Substitutions in a nanobody against phosphopantetheine adenylyltransferase

The target is bacterial phosphopantetheine adenylyltransferase: MKVAVFAGSFDPFTLGHEDIVEQALHVFDRLVIGVGQSSSKRPLFSDEERVEIIQDIYKDRPEISVKAFAGLVVDFARKENATCLVRGLRTEADFSYEMPMAMTNHKISPEIQTVFFPTKSQFAYVSSSLVKELSVHGGDVSSFVPPMVVARMSQKNS

The starting nanobody, numbered sequentially along its chain: QVQLVESGGGLVQAGGSLRLSCAASGIIFIDYDMAWYRQDPGKQRALVARIFIGGYIVYDDSVKGRFTISRDNAKNTVHLQMNSLKPEDTAVYYCNARLAQYEVDYWGQGTQVTVSS

Co-folded model of the target and the binder:
């Protein structure tokens, strides 16, 4: 059984993230989506809300589990019996940022590998930052996030 | 070494126009979201406009219809065309480059814009 961790803040979870989840499940038998603490001073959703939203998106997918975590991602992966970390790459700048982190994580926990999936071109420009800033200014985010996220954003604002 | 260098600030009469420019070096420019922020005395920097790597643009409500952000990926520059300037637009304006997935921000030194009545 091959288990991987896909970790991130997911504030909010986007169609780009959804794409990476589906790509990962072509390679791995199970995926643990790890919701880390947001570094933002003003997160769109609380830690609990972000986990709940993603759990609702994948409620009918027993191969996917969603958990909050704190601390080092490699410690979380080890706790979940995962051998791989999954990351998405959108741009050349992403790669330059991701490689040093992947090498550091491997040095800390040599039993854990990092696997990169390329983001599909239609999602290359999708980011949680774009979604948050569009939302603040009344823009339509429905092209960038799953329907469950749109619904929860609307409830949050009402 | 990342450098963002602003230019084009100055003194202008109300109703006038200014064009701010920011030259970026030390980054893969096309992969960064570019923005202009302003800072009023004693306050935190506030977003004026952002142009995302996919071409989406967000403006603060107070500047919509008056300011236009644009980028030139060939020259590694971002611009803010400021029209119909008002005294309340007086502030120090900062160029920002963001690698959004990692919440990494780089800042310029700022350029003063002063709008007289």
């Amino acid at each position: 059984m091959k288990v991987a961790v896909f970790a991130g803040s997911f504030d909010p979870f986007t169609l780009g993230h959804e794409d990476i989840v589906e790509q990962a499940l072509h390679v791995f038998d199970r995926l643990v989506i790890g919701v880390g603490q947001s570094s933002s001073k003003r997160p769109l959703f609380s830690d609990e809300e972000r986990v709940e939203i993603i759990q609702d998106i994948y409620k009918d997918r027993p191969e996917i589990s969603v958990k909050a975590f704190a601390g080092l991602v490699v410690d979380f992966a080890r706790k979940e019996n995962a051998t791989c970390l999954v990351r998405g790459l959108r741009t050349e700048a992403d790669f330059s940022y991701e490689m040093p982190m992947a090498m550091t994580n491997h040095k800390i926990s040599p039993e854990i590998q990092t696997v990169f999936f390329p983001t599909k071109s239609q999602f290359a420009y999708v980011s949680s930052s774009l979604v948050k800033e569009l939302s603040v200014h009344g823009g339509d985010v429905s092209s960038f996030v799953p329907p469950m996220v749109v619904a929860r954003m609307s409830q949050k604002n009402s | 070494q990342v450098q963002l260098v602003e230019s084009g600030g100055g003194l202008v009469q109300a109703g006038g126009s200014l064009r701010l420019s920011c030259a970026a070096s030390g980054i893969i420019f096309i992969d960064y979201d570019m923005a202009w922020y302003r800072q009023d005395p004693g306050k935190q920097r506030a977003l004026v406009a952002r142009i995302f790597i996919g071409g989406y643009i967000v403006y603060d409500d107070s500047v919509k219809g008056r300011f236009t952000i644009s980028r030139d990926n060939a020259k590694n520059t971002v611009h803010l065309q400021m029209n119909s300037l008002k005294p309340e637009d007086t502030a120090v304006y900062y160029c920002n480059a963001r690698l959004a997935q990692y919440e990494v921000d780089y800042w310029g030194q700022g350029t003063q814009v002063t709008v007289s009545s």

Nothing here has been assayed; all structures and effects on binding are a model's predictions.

1. Should F52N be a priority when choosing binders to make? No, predicted binding falls. In CDR2, F52 lies against target S129, L130 and E133. Asparagine trades that packing for a hydrogen bond to the backbone of target Y125, apparently too little to replace a ring covering the helix. Phenylalanine stays.

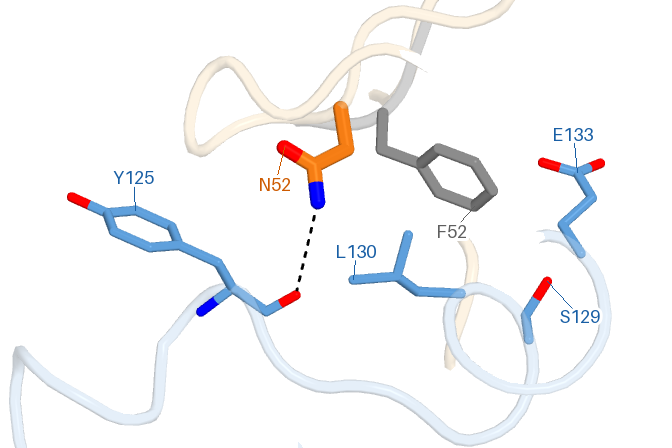
F52N beside target Y125, S129, L130 and E133, with the old side chain gray, the new one orange and target residues blue. Here and below, any dashes link polar atoms that lie close in one sampled model; a bond that most other predictions lack is treated as absent in the text.

2. How does predicted affinity change with R50S? It falls. R50 in CDR2 forms a salt bridge with target E133, which the short, neutral serine hardly reaches. Binder F52 and V58 also lose some packing, and a new bridge from binder E103 to target K132 does not seem to compensate.

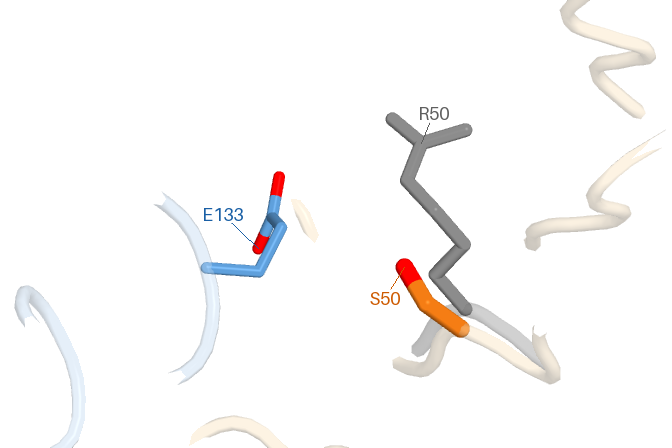
R50S beside target E133.

3. Is V58I/Y102H a stronger or weaker binder than the working design? Neither, it is predicted to be about on par. Isoleucine in CDR2 keeps valine's contacts with target E133, L134 and H137. Histidine in CDR3 loses target M101 but still meets D94 and Y97 and hydrogen-bonds to E98, which may explain the tolerance. Neither substitution is kept.

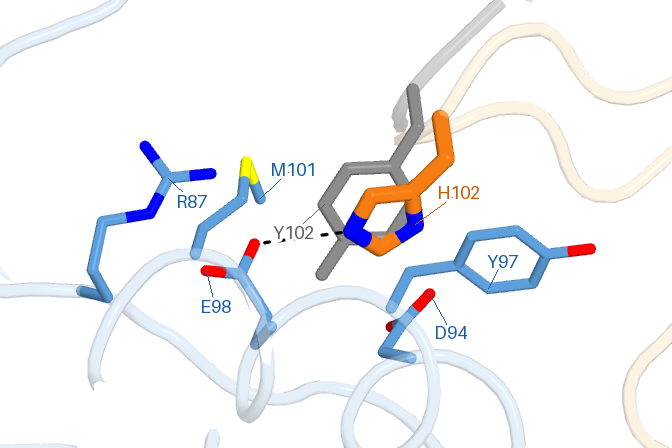
Y102H among target D94, Y97, E98 and M101.

4. Would swapping the working design for F52K/E103W improve the hit? No, it is a large predicted setback. The variant removes the CDR2 ring lying on target L130 and the CDR3 glutamate that hydrogen-bonds to target S39. It cannot be placed reliably on the target, so its new contacts are unknown and neither substitution can be singled out.

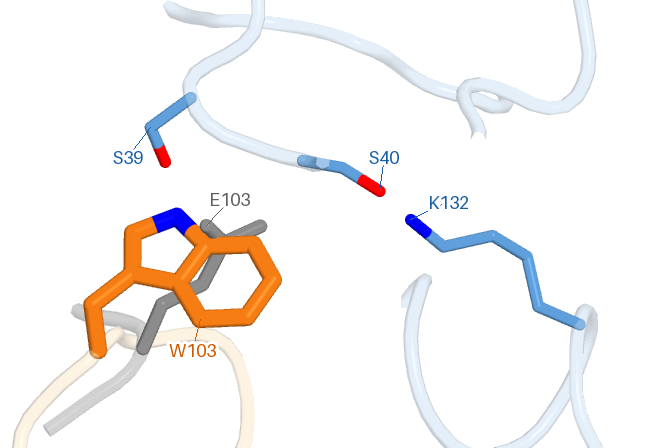
E103W laid onto the earlier design's pose, near target S39, S40 and K132.

5. Would D31K tighten or loosen the grip on the target? Loosen it greatly, in the prediction. D31 in CDR1 hydrogen-bonds to the backbone of target E92 and A93, where a helix begins. Such helix ends expose amide groups that suit a short, negative side chain. Long, positive lysine probably cannot fill that role, and no dependable binding arrangement emerges.

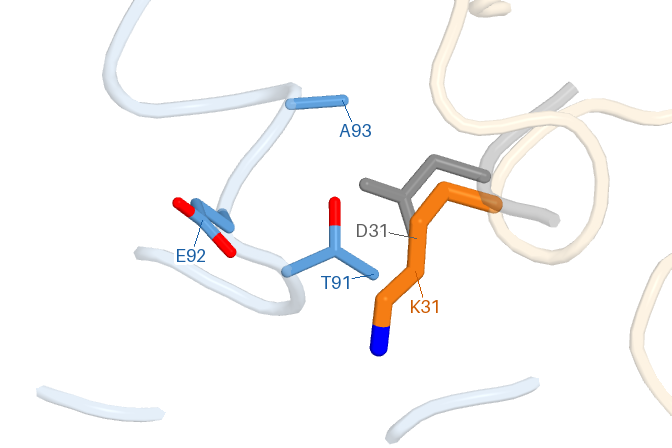
D31K beside target T91, E92 and A93.

6. Does Y56W/Y102H deserve priority? Not particularly, as predicted binding is about unchanged. Tryptophan in CDR2 covers target L130 and F144 just as tyrosine does. Binder H102 keeps the hydrogen bond to target E98 and adds one to D94. Both positions seem to accept another ring, but the working design stays.

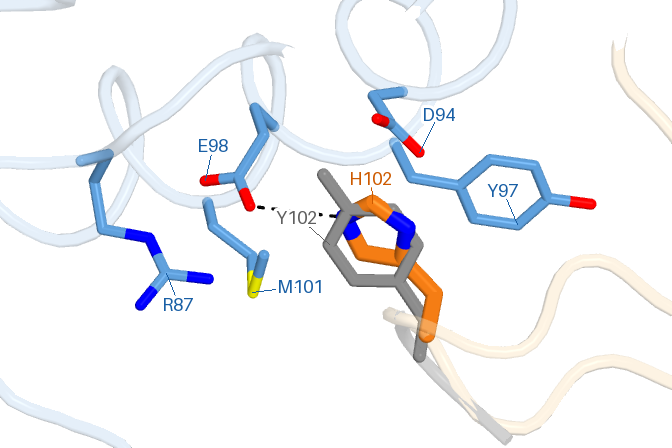
Y102H with target R87, D94, Y97 and E98.

7. What happens to predicted affinity with G54Y/Y56R? It falls sharply. In CDR2, G54 only grazes target Y125, while Y56 rests on L130 and F144 of the target. Added bulk at the glycine or a charge beside that hydrophobic patch could be responsible, but the modelled complex is too uncertain to tell.

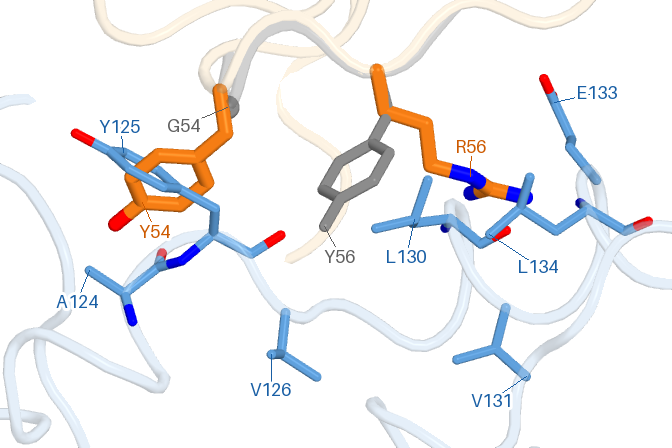
G54Y/Y56R laid onto the earlier design's pose, near target Y125, L130 and L134.

8. Is Y32G/Y59F stronger or weaker than the working design? Much weaker, by prediction. Y32 in CDR1 only brushes target A93, and Y59 in CDR2 only brushes target H137, yet the variant has no trustworthy placement. These contacts do not explain the loss; one or both tyrosines may support the nanobody's own shape.

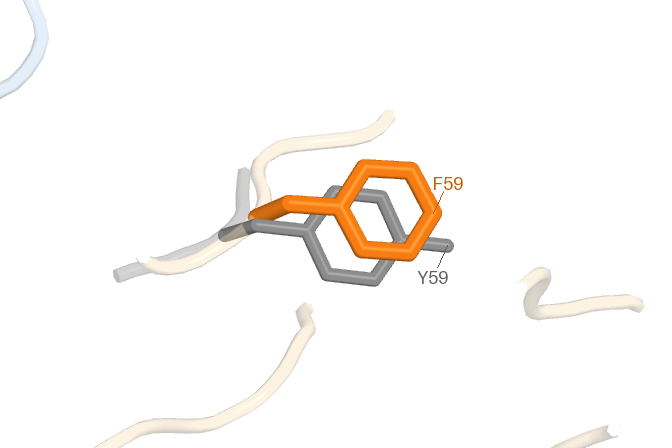
Y59F, with no target residue close enough to draw.

9. Would moving to L99I/Y102M improve the hit? No, a large setback is predicted. In CDR3, L99 sits against target A93 and Y97, and Y102 hydrogen-bonds to target E98. Isoleucine branches closer to the backbone, and methionine lacks a hydrogen-bond donor in its side chain. Either might matter, but no reliable complex is available to judge from.

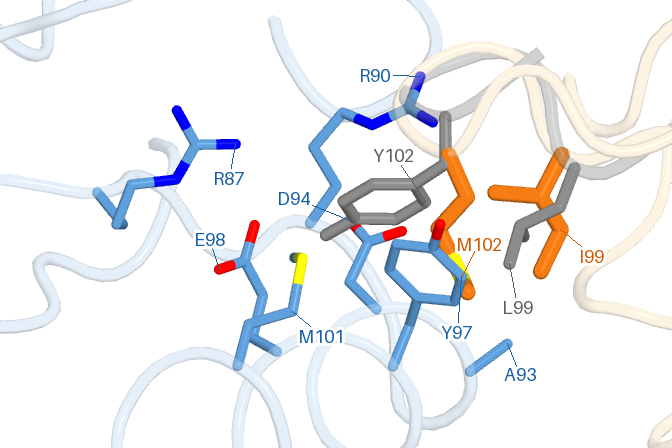
L99I/Y102M laid onto the earlier design's pose, near target A93, D94, Y97 and E98.

10. Would I30K tighten or loosen the grip? Tighten it, the model predicts. I30 in CDR1 makes no consistent contact, whereas lysine just reaches target E92, and binder E103 gains packing against target S39. Attraction to the glutamate is a plausible reason, although no salt bridge appears. I30K joins the working design.

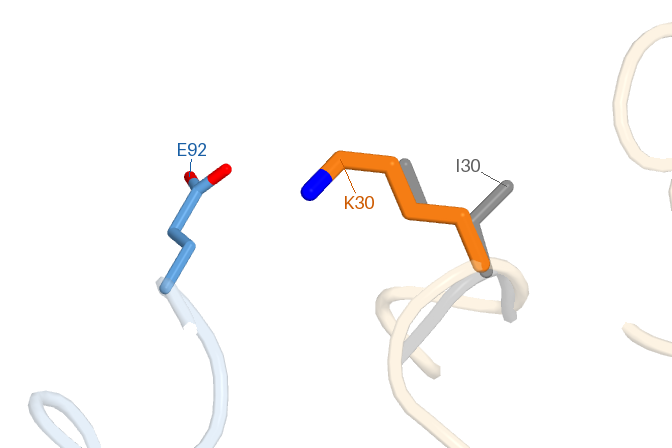
I30K beside target E92.

11. Should D31V/F52L be prioritized? No, predicted binding drops steeply. Valine's side chain cannot make the hydrogen bonds that binder D31 forms with the backbone of target E92 and A93. Leucine replaces the flat ring lying against target L130 and E133. Both losses could contribute, and the variant finds no convincing fit.

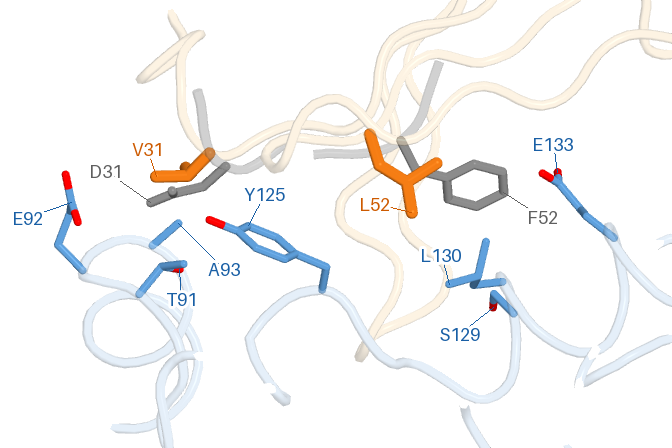
D31V/F52L with target E92, A93, L130 and E133.

12. How does predicted affinity respond to D31T/V58A? It falls a long way. Threonine removes binder D31's negative charge from beside target E92, but may be a poor replacement in its backbone hydrogen bonds. Alanine shortens a side chain touching target E133, L134 and H137. The variant's placement is uncertain, and the two effects cannot be separated.

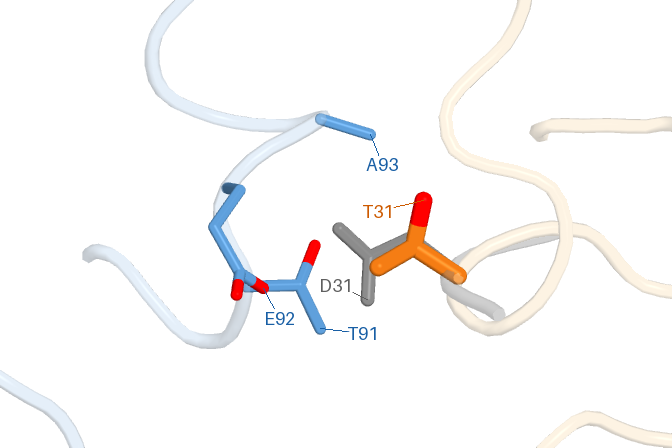
D31T beside target T91, E92 and A93.

13. Is L99F a stronger or weaker binder than the working design? Far weaker, as modelled. Binder L99 fits against target A93 and Y97, while the phenylalanine variant has no clear docking position. Together with the earlier variant containing isoleucine, this suggests that the site needs leucine's shape as well as its hydrophobicity.

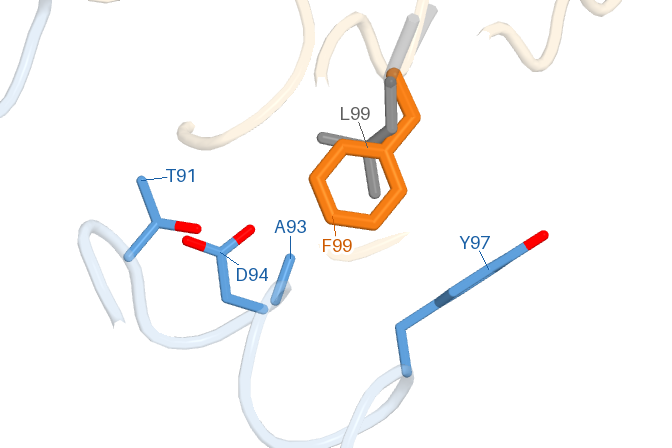
L99F beside target A93, D94 and Y97.

14. Would switching to Y102L improve the hit? No, the predicted setback is large. Binder Y102 lies along target D94, Y97, E98 and M101, hydrogen-bonding to E98, whereas leucine yields no credible complex. Since variants with histidine hold up and the one with methionine does not, this acidic helix face probably prefers a ring that donates a hydrogen bond.

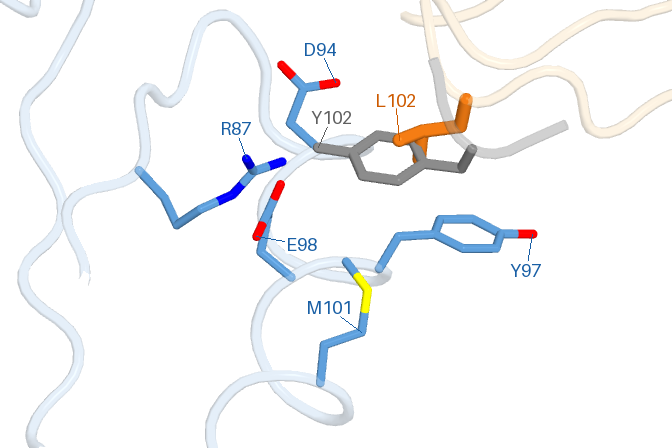
Y102L laid onto the earlier design's pose, near target D94, Y97, E98 and M101.

15. Would G55N/I57T tighten or loosen the grip? It is predicted to tighten it. Neither original CDR2 residue touches the target consistently. N55 still does not, and T57 only skims target L134, so the contacts leave the gain unexplained. Both substitutions enter the working design.

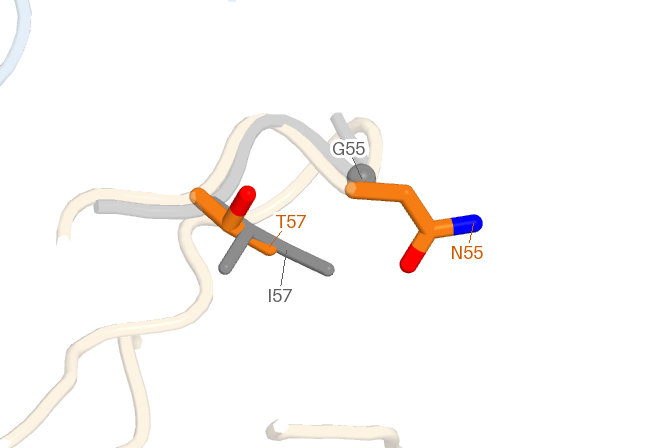
G55N/I57T, with no target residue close enough to draw.

16. Is I53M/G54Y worth prioritizing? No, predicted binding falls heavily. In CDR2, I53 leans on target Y125, but methionine meets target T91 instead. The new tyrosine lies against target A124 and Y125, and binder Y56 also reaches Y125. The contacts give no clear cause, though both variants containing G54Y fare badly, hinting that glycine matters here.

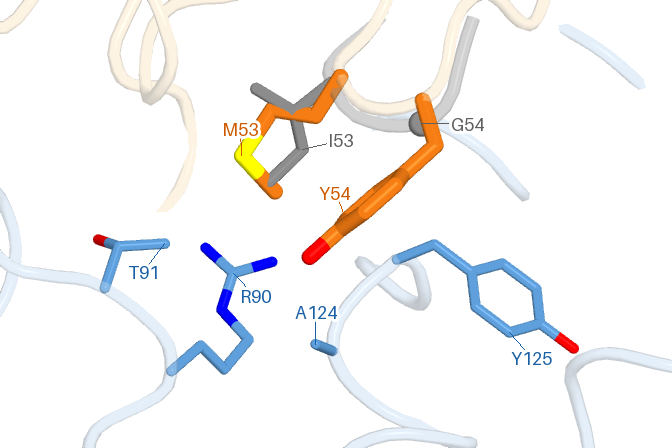
I53M/G54Y with target R90, T91, A124 and Y125.

17. What does Y56L/Q101D do to predicted affinity? It raises it. In CDR3, Q101's hydrogen bond to target R90 becomes a salt bridge. The aspartate also nestles against target S127 and S128 and hydrogen-bonds to the S128 backbone and to S129, while binder A100 gains a backbone hydrogen bond to target R90. In CDR2, leucine meets target L134 where tyrosine met L130 and F144. A negative charge between an arginine and the start of a helix looks favorable, but neither substitution is tested alone. Both are kept.

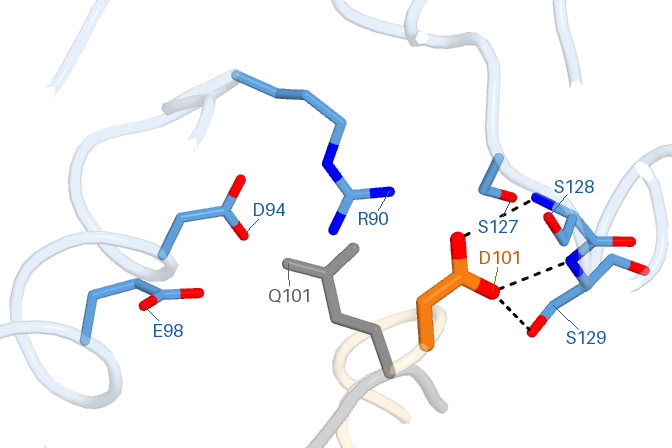
Q101D among target R90, S127, S128 and S129.

18. Is R98F/V104I stronger or weaker than the working design? Weaker, the model predicts. In CDR3, phenylalanine gives up R98's salt bridge with target E133 and scarcely reaches target S129, while isoleucine keeps valine's contact with target Y97. Binder D101 also loses its hold on target S127 and S128. The lost polar contacts are a likely cause, though the substitutions are not tested separately. Neither is kept.

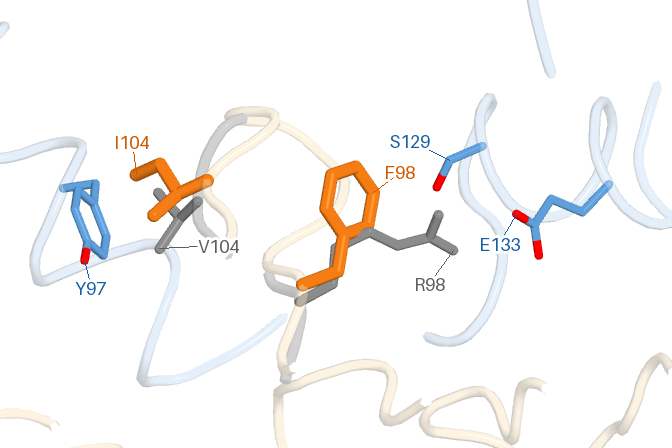
R98F/V104I with target Y97, S129 and E133.

The best design overall carries I30K/G55N/Y56L/I57T/Q101D and is predicted to bind far better than the start, with a confidently modelled interface: QVQLVESGGGLVQAGGSLRLSCAASGIIFKDYDMAWYRQDPGKQRALVARIFIGNLTVYDDSVKGRFTISRDNAKNTVHLQMNSLKPEDTAVYYCNARLADYEVDYWGQGTQVTVSS

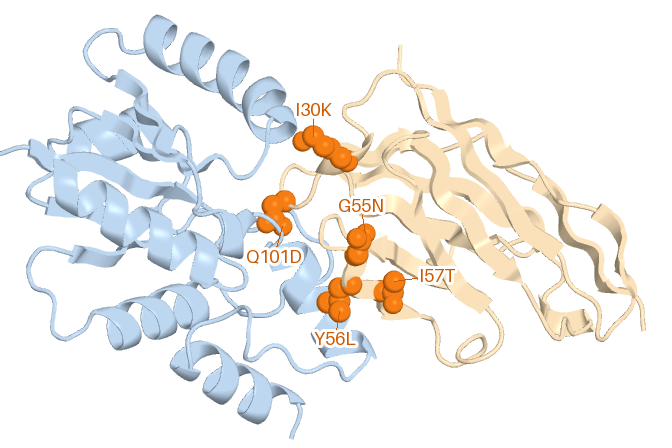
The final complex, with the target pale blue, the binder pale orange and side chains that differ from the start as orange spheres.

What does this target want from a binder? The predictions favor aspartates at two target helix starts: binder D31 against E92 and A93, and binder D101 against S128, S129 and nearby R90. They also favor positive charges near target glutamates, with binder R50 and R98 bridging to E133 and binder K30 near E92.

For packing, they favor binder F52 on target L130 and E133, binder L99 on target A93 and Y97, and a hydrogen-bonding ring, tyrosine or histidine, at binder position 102 facing target E98. Binder position 56 appears more permissive, accepting tyrosine, tryptophan or leucine, and the N55/T57 pair helps without an evident contact to explain it.

Within the binder, the predictions argue against reversing the charge at 31, removing either arginine, losing the ring at 52 or 102, or enlarging L99. On weaker evidence from paired substitutions, they also discourage bulk at 54 and glycine at 32.